# A nanobody on the face of a salmonid immunoglobulin domain

The surface this nanobody covers is mostly β-strand, with loops along one edge, and it mixes leucines and tyrosines with charged side chains. It belongs to an immunoglobulin subtype domain-containing protein from Salmonidae.

Target sequence: MEAVFGLVLVMLTGVSHATDMVTTCNATHNSSRCSVVLNGTLNLQLMTNASGCELLFKKNLIDGPTLIFSLKRNQVTFRGTSEKRSKFFINNGTLRLTNVERTDSGQYLAEIYDSNGLLLGTRRVQLDIEGK

Starting nanobody: QVQLQESGGGLVQAGGSLRLTCALSERISRVDRLGWFRQPPGKEREFVASLHIILDRTHYTDSVKGRFTISRDNAENTLYLQMNSLKTEDTAVYYCAARGPFSSGDPNDFDYWGQGTQVTVSS

Co-folded model of the target and the binder:
């Protein structure tokens, strides 16, 4: 009785914990700071609608700024090690990053351009990873 | 901290060509933008050309389009300005400049500046 009850409780806790760890961060302002739990999911909104825009999203690394993804002519191109955990939703300008790792922490910069290549604005994001 | 040093200036006749060189103390991949500016005699410093490092995208002021070319050599850690069909109004002290990644403020502002090199175009 006790062992079977304990196993069921552990399974339910594990499943509930994994599926409930989603953080939505509004980064439509010039500068934002976001915290997300390790192994969780981040929904990072950079724009309300990215259709028709050019977007360059980069991370500040020791060897210089590194491209995470670009948007051009409604085509999203991912680069780097987080590619398989990332998706960008153009219609609400949101990056989803799943299974967040400690190496995802850091400073990010989005550069937003119109269709003629004119810089419309930037979004600076500090991402912090919480938890053990 | 990026140090920049220009070279290649001098005296040239109108219609002639010069190539300016700018040596960087850091790898080009560690900066966001590179640019050339100039200060004509008795005037304020003005924009000439810029290069976005990741996009490899260039911009030029209207008066130099088709005559000047900004380029770089990552292996030599060097920025260039090729100036063709020079005019007397191109006479100025030319400065190279760099913008660090994630610098605060206007993305069109540059953080690091060279000492300048004189270009004189004689008629």
């Amino acid at each position: 009785m006790e062992a079977v009850f304990g196993l069921v409780l552990v399974m339910l806790t594990g499943v509930s914990h994994a599926t409930d760890m989603v953080t939505t961060c509004n980064a439509t302002h010039n500068s934002s700071r976001c915290s997300v739990v390790l192994n969780g999911t981040l929904n990072l909104q950079l724009m309300t609608n990215a259709s028709g825009c050019e977007l360059l999203f980069k991370k500040n690394l020791i060897d210089g700024p590194t491209l995470i993804f670009s948007l051009k002519r409604n085509q999203v191109t991912f680069r780097g090690t987080s590619e398989k955990r990332s998706k960008f939703f153009i219609n609400n300008g949101t990056l989803r990053l799943t299974n967040v790792e400690r190496t995802d922490s850091g400073q990010y910069l989005a550069e937003i351009y119109d269709s003629n290549g004119l810089l419309l604005g930037t979004r600076r994001v500090q991402l912090d990873i919480e938890g053990k | 901290q990026v140090q920049l040093q220009e070279s290649g200036g001098g005296l040239v006749q109108a219609g002639g060509s010069l190539r300016l060189t700018c040596a960087l103390s850091e790898r080009i991949s560690r900066v966001d933008r590179l640019g050339w500016f100039r200060q004509p005699p008795g005037k304020e410093r003005e924009f000439v050309a810029s290069l976005h490092i990741i996009l490899d995208r260039t911009h030029y002021t209207d008066s130099v389009k088709g005559r000047f070319t900004i380029s770089r050599d990552n292996a030599e850690n060097t920025l260039y300005l090729q100036m063709n069909s020079l005019k007397t109004e191109d006479t100025a002290v030319y400065y190279c400049a760099a913008r660090g990644p994630f610098s605060s403020g206007d993305p069109n502002d540059f953080d690091y500046w060279g000492q300048g090199t004189q270009v004189t175009v004689s008629s």

Residues are numbered sequentially along each chain, without an antibody numbering scheme. All structures and outcomes here are computed predictions, and real binding may differ. Each variant carries mutations in the binder and is compared with the incumbent, the best design so far.

## CDR1 and CDR2 near target Glu111

In the computational screen, His52→Arg is predicted to weaken binding. Binder His52, in CDR2, hydrogen-bonds to target Glu111. Arginine might seem a natural partner for that acid, but the variant has no reliable docked structure. The longer side chain may simply not fit.

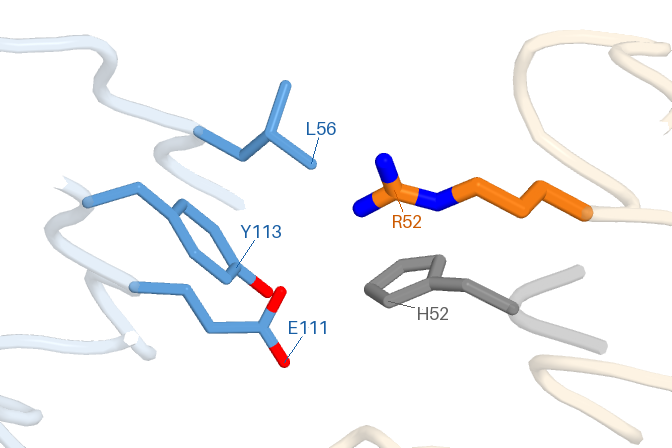
His52→Arg near target Leu56, Glu111 and Tyr113, with the old side chain gray, the new one orange and target residues blue. Each close-up shows one of several predicted models, with close polar atoms joined by dashes; a bond that most other predictions lack is treated as absent in the text.

The expected outcome of Val31→Met with Arg33→Asn, both in CDR1, is an essentially unchanged complex. Either side chain at position 31 only grazes target Pro65. Asn33 gives up the arginine's salt bridge to target Glu111 and hydrogen bond to target Tyr113, so these appear dispensable here. The starting design remains the incumbent.

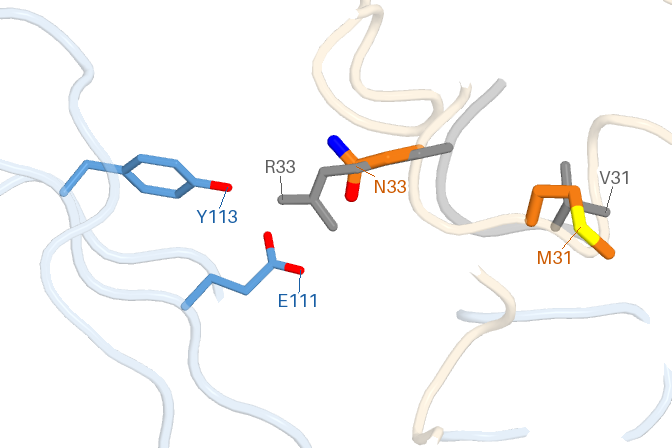
Arg33→Asn and Val31→Met, with target Glu111 and Tyr113.

## CDR3 and the patch around target Pro65

Mutate Phe102→Tyr, and predicted binding is diminished. Binder Phe102 lies against target Lys59, Asn60, Gln107, Tyr108 and Leu109, while its backbone hydrogen-bonds to target Arg124. Tyrosine adds only a hydroxyl, yet in this background no dependable pose emerges, leaving no contacts to explain why.

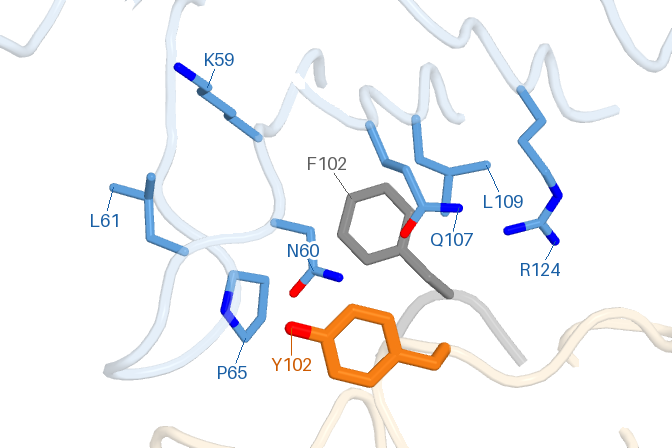
Phe102→Tyr laid onto the earlier design's pose, among target Lys59, Asn60, Gln107, Leu109 and Arg124.

Against the target, the Pro101→Leu variant is predicted to outperform the incumbent. Proline touches only target Pro65, whereas leucine also packs against target Lys58 and Thr66 and makes a backbone hydrogen bond to Lys58. Leucine offers more nonpolar reach and a backbone NH that proline lacks, and either could help.

The pose shifts too. Binder Arg27 loses its salt bridge to target Asp63, and binder Arg33 lets go of target Glu111 and Tyr113. Meanwhile, binder Arg30 and Arg57 gain hydrogen bonds to the backbones of target Asp63 and Ser115, respectively. Leu101 is carried forward.

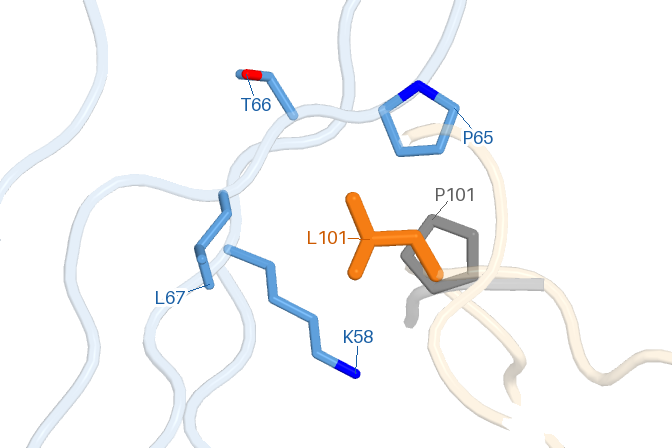
Pro101→Leu beside target Lys58, Pro65, Thr66 and Leu67, with the old binder laid onto the new pose.

For Phe102→His with Pro107→Asn, the predicted binding outlook is strongly negative. In the incumbent, binder Phe102 now also reaches target Lys58 and Pro65, and binder Pro107 rests on target Leu119. Both mutations make nonpolar contact residues more polar, and the variant cannot be placed with confidence. This pair alone cannot tell us which matters.

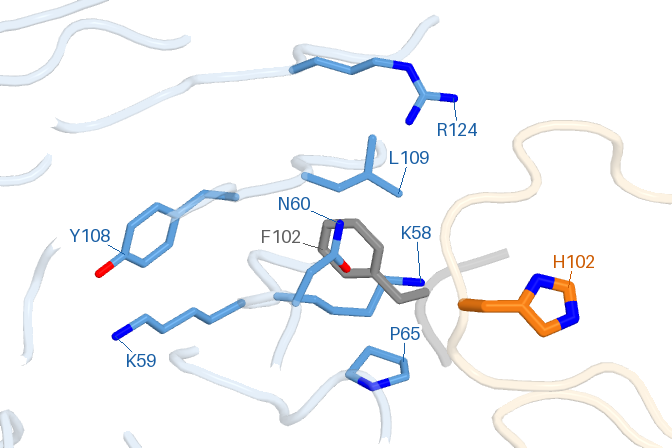
Phe102→His among target Lys58, Lys59, Asn60, Pro65, Tyr108 and Leu109.

The screen predicts that Arg30→Asp with Asp109→Gly weakens binding. Binder position 30 loses its hydrogen bond to the backbone of target Asp63, and placing one acid near another is plausibly unfavorable. Binder position 109 has no stable contact before or after, though glycine could loosen CDR3.

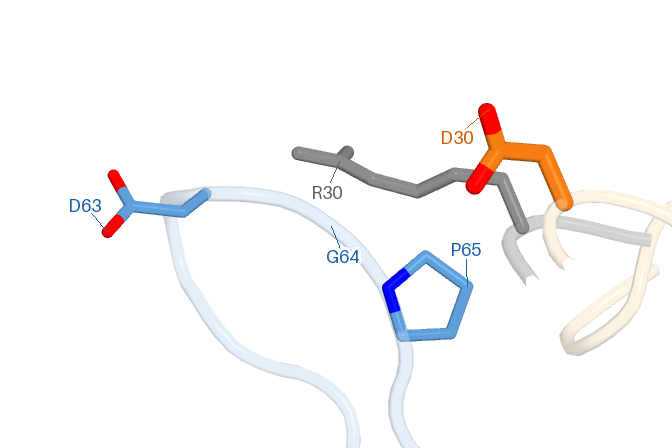
Arg30→Asp near target Asp63, Gly64 and Pro65.

The computed outcome of Phe102→His alone is a greatly destabilized complex. Again no trustworthy pose appears, so histidine suffices for a large loss without any change at binder position 107. Its smaller, more polar ring probably covers the patch around target Pro65 and Leu109 poorly.

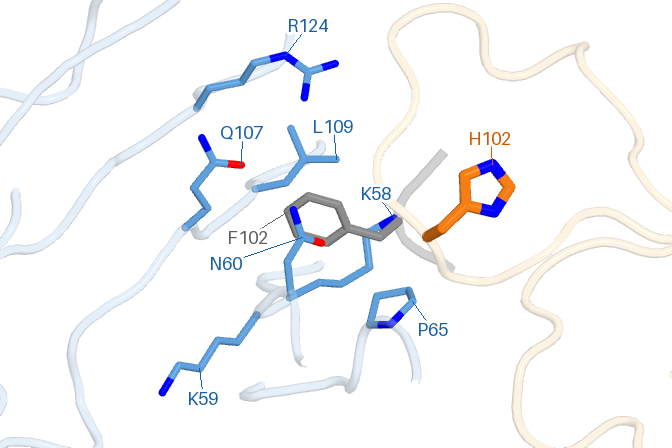
Phe102→His with target Lys58, Asn60, Pro65, Gln107 and Leu109.

With Arg30→Pro and Phe102→Tyr together, predicted binding is enhanced. Binder Pro30 trades the hydrogen bond to target Asp63 for packing on target Pro65. Tyr102 keeps the phenylalanine's contacts except target Gln107, and binder His59 gains contacts with target Asn116 and Gly117. Both mutations enter the incumbent.

Notice that Tyr102 fared worse in the starting design. Its effect seems to depend on context, perhaps Leu101 or Pro30, and neither new mutation can take sole credit.

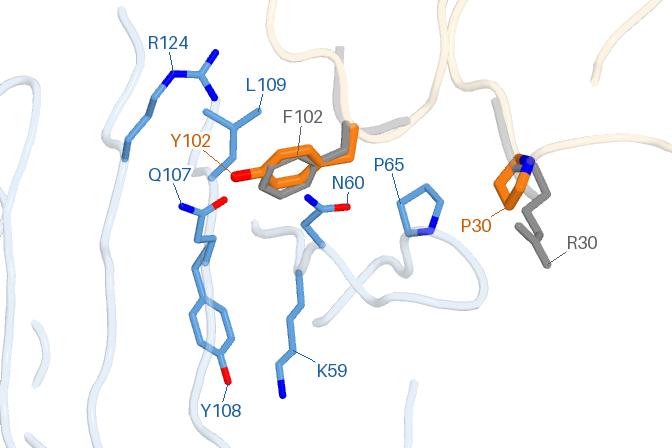
Phe102→Tyr and Arg30→Pro, with target Lys59, Asn60, Pro65, Tyr108 and Leu109.

The Tyr102→Trp variant is expected to perform on par with the incumbent. The larger ring covers the same patch and regains target Gln107, while binder His59 loses its contacts at the loop edge. The site evidently has room for tryptophan, but Tyr102 stays for now.

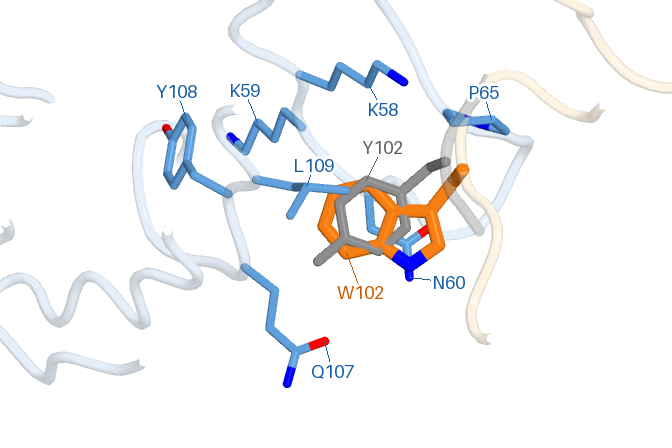
Tyr102→Trp against target Lys58, Asn60, Pro65, Gln107, Tyr108 and Leu109.

Pro30→Asn has a sharply negative outlook for predicted binding. Packing on target Pro65 disappears, and asparagine finds no lasting partner. Farther away, binder His59 loses its hydrogen bond to target Asn116. Proline may serve both as a nonpolar contact and as a brace for CDR1.

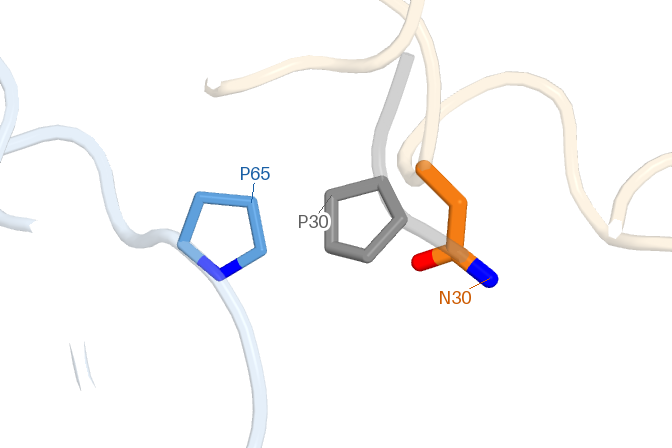
Pro30→Asn beside target Pro65.

## Across CDR2 and CDR3

In the screen, the combination Ile53→Leu, Arg57→Lys, Tyr102→Trp and Gly105→Pro is predicted to strengthen binding. Binder position 53 makes no persistent contact either way. Lys57 preserves the salt bridge to target Glu54 and the hydrogen bond to the backbone of target Ser115, while its packing moves from target Gly117 to Asn116. Trp102 adds target Gln107, and Pro105 brushes target Leu119 and Thr122.

Tryptophan alone was neutral, so the gain probably involves the other mutations, perhaps through a stiffer CDR3. All four are carried forward.

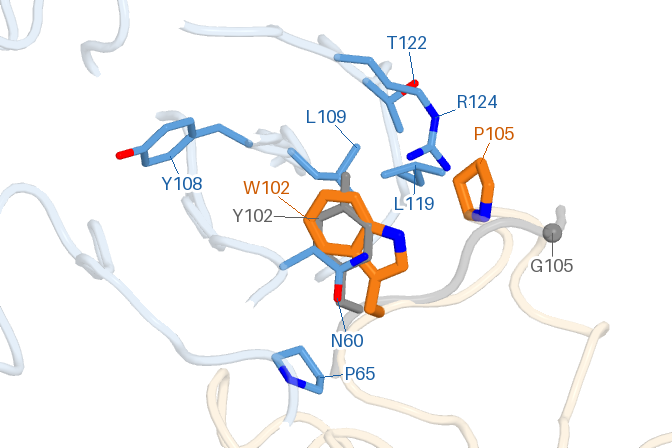
Tyr102→Trp and Gly105→Pro, with target Asn60, Pro65, Leu109, Leu119, Thr122 and Arg124.

The modelled outcome of Arg99→Tyr with Ser103→Thr is a much less stable complex. Binder Arg99 forms a salt bridge with target Glu111, despite lying near the positive target Lys58. Tyrosine scarcely reaches that acid, and Thr103 loses serine's faint contact with target Arg124. Binder Leu101 also loses its backbone hydrogen bond. The missing charge is a likely cause, although binder Arg33 picks up Glu111 and the mutations are not separated.

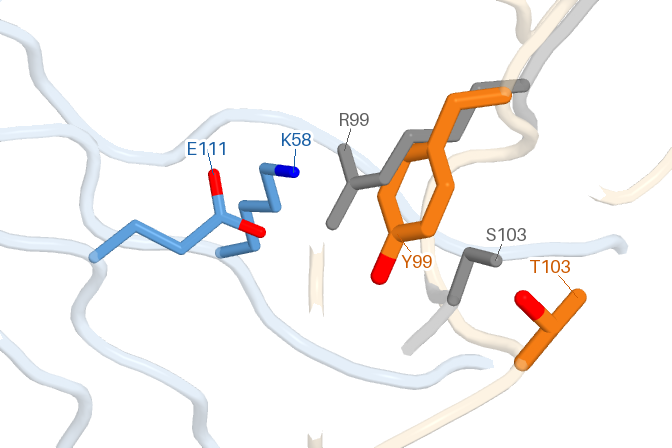
Arg99→Tyr and Ser103→Thr, with target Lys58 and Glu111.

Introduce Asp32→Ser, Arg33→Lys, Arg99→Ser and Pro105→Ser, and predicted binding is greatly diminished. Binder Asp32 and Arg99 pair with target Lys58 and Glu111, respectively, and the short, neutral serines replace neither salt bridge. Lys33 drops the hydrogen bond to target Tyr113 that Arg33 has regained in the incumbent, and Ser105 remains peripheral. Dismantling the charge network plausibly explains the loss, without singling out one residue.

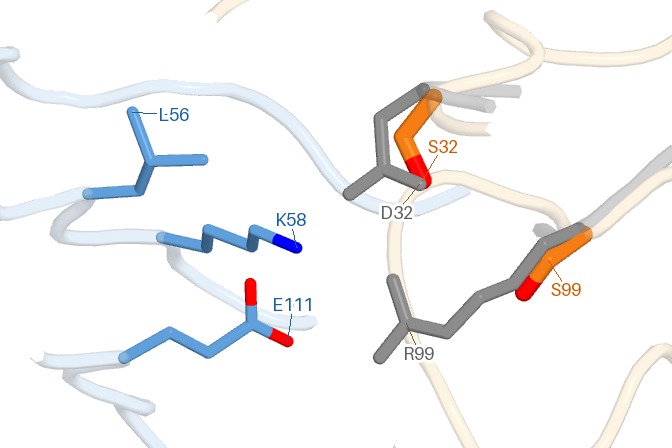
Asp32→Ser and Arg99→Ser near target Leu56, Lys58 and Glu111.

Against the target, Ser104→Asn is predicted to do about as well as the incumbent. Neither side chain at this CDR3 position engages the target consistently, so a swap between small polar residues has little to disturb. Ser104 is retained.

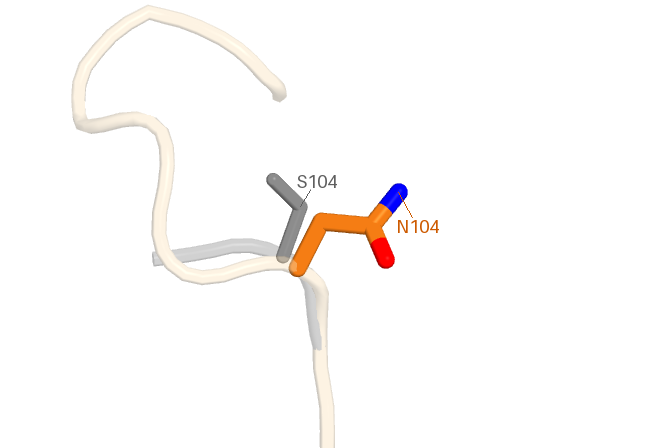
Ser104→Asn, with no target residue close enough to be drawn.

## CDR2 around target Leu56 and Glu54

For Arg33→Ile, His52→Phe, Leu55→Arg and Ser103→Ile together, the computed binding outlook is very poor. In the incumbent, binder Leu55 nestles against target Glu54, Leu56, Lys72 and Tyr113, and binder Arg33 bonds to that tyrosine. Binder His52 and Ser103 make only glancing contact. The variant yields no credible pose. Putting arginine on a partly nonpolar patch beside a lysine is one suspect among the four.

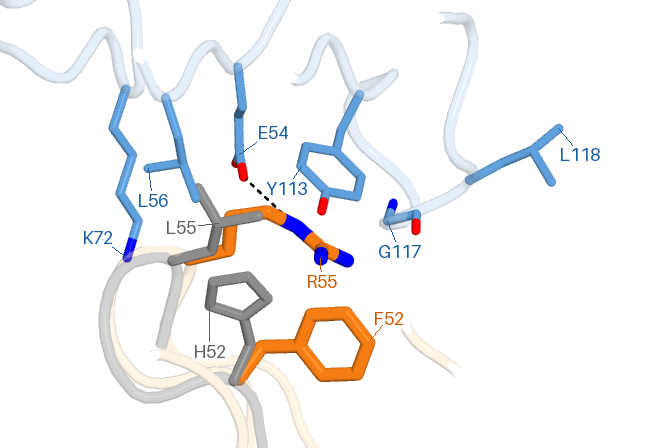
Leu55→Arg and His52→Phe, with target Glu54, Leu56, Lys72 and Tyr113.

The screen predicts weaker binding for Ile54→Gln. Binder Ile54 packs on target Leu56 and Leu67. Glutamine keeps the Leu56 contact and the backbone hydrogen bond to target Lys72, but loses Leu67. A branched hydrocarbon seems to suit this pair of leucines better than a flexible amide.

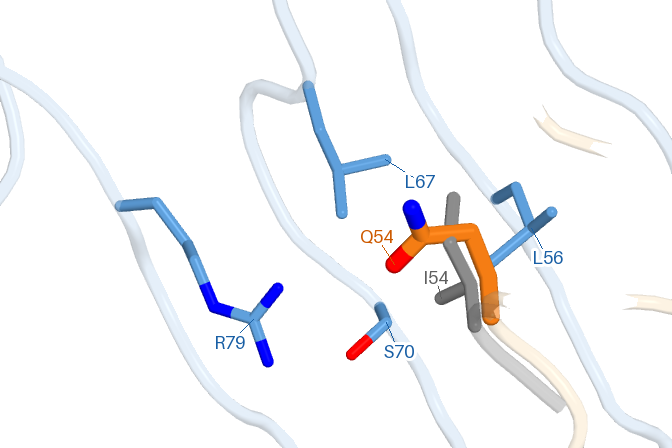
Ile54→Gln near target Leu56, Leu67, Ser70 and Arg79.

The expected outcome of Ile54→Leu with Leu101→Thr is severe destabilization of the complex. Binder Leu54 loses both target Leu67 and the backbone bond to target Lys72, suggesting that shape matters as well as hydrophobicity. The shorter Thr101 keeps its backbone bond to target Lys58 but no longer reaches target Thr66. Packing thins at both sites, and either could drive the loss.

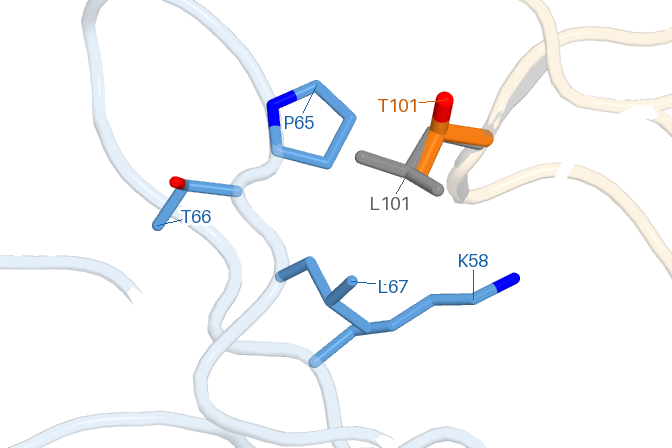
Leu101→Thr beside target Lys58, Pro65, Thr66 and Leu67.

With Pro30→Ala, Arg33→His, Lys57→Leu and Ser103→Leu, predicted binding falls steeply. Binder Ala30 loses target Pro65, while His33 keeps the hydrogen bond to target Tyr113. Leu57 packs on target Glu54, Tyr113 and Gly117 but can supply neither lysine's salt bridge nor its hydrogen bond to target Ser115. Leu103 gains packing on target Leu109 and Glu111 and a backbone bond to target Arg124. These additions apparently fail to offset the losses, which include some of the contacts of binder Ile54 and Leu101.

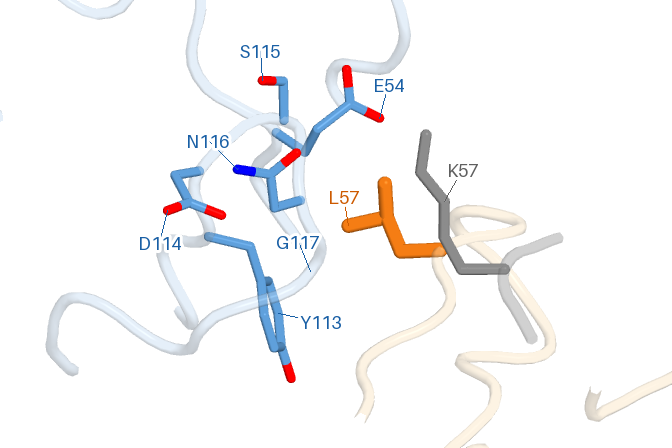
Lys57→Leu near target Glu54, Tyr113, Ser115, Asn116 and Gly117.

## The interface as a whole

The best design overall carries Arg30→Pro, Ile53→Leu, Arg57→Lys, Pro101→Leu, Phe102→Trp and Gly105→Pro. It has a confidently modelled interface and is predicted to bind far better than the starting nanobody.

Final nanobody: QVQLQESGGGLVQAGGSLRLTCALSERISPVDRLGWFRQPPGKEREFVASLHLILDKTHYTDSVKGRFTISRDNAENTLYLQMNSLKTEDTAVYYCAARGLWSSPDPNDFDYWGQGTQVTVSS

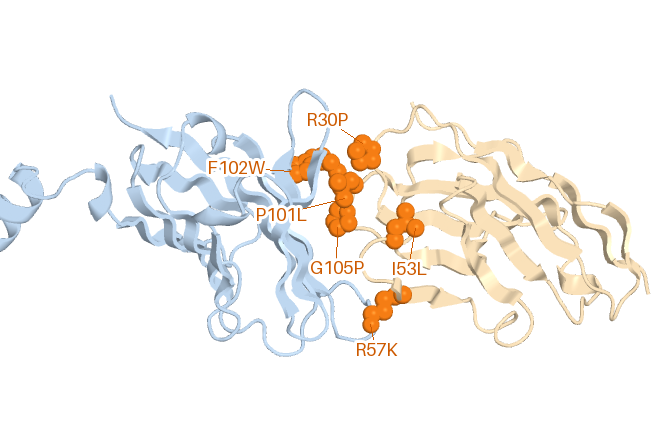
The final complex, with the target pale blue, the binder pale orange and side chains that differ from the start as orange spheres.

The predictions favor nonpolar packing around target Pro65, supplied by binder Pro30, Leu101 and a large aromatic ring at 102 that extends to target Tyr108 and Leu109. Leu101 is the one improvement isolated by a single mutation. Tyrosine and tryptophan serve about equally at 102 once Pro30 and Leu101 are present. A second patch, around target Leu56, Leu67 and Tyr113, favors binder Ile54 and Leu55.

The preferred designs also match the target's charges: binder Asp32 with target Lys58, Asp56 with target Lys72, Arg99 with target Glu111, and lysine or arginine at 57 with target Glu54. The evidence for these pairs is less direct, coming from combined mutations or, for Asp56, the structure alone.

The predictions argue against histidine at binder position 102, arginine at 52, asparagine at 30 and glutamine at 54, and against combinations that give up salt bridges at 32, 57 or 99 or trim the packing at 54 and 101.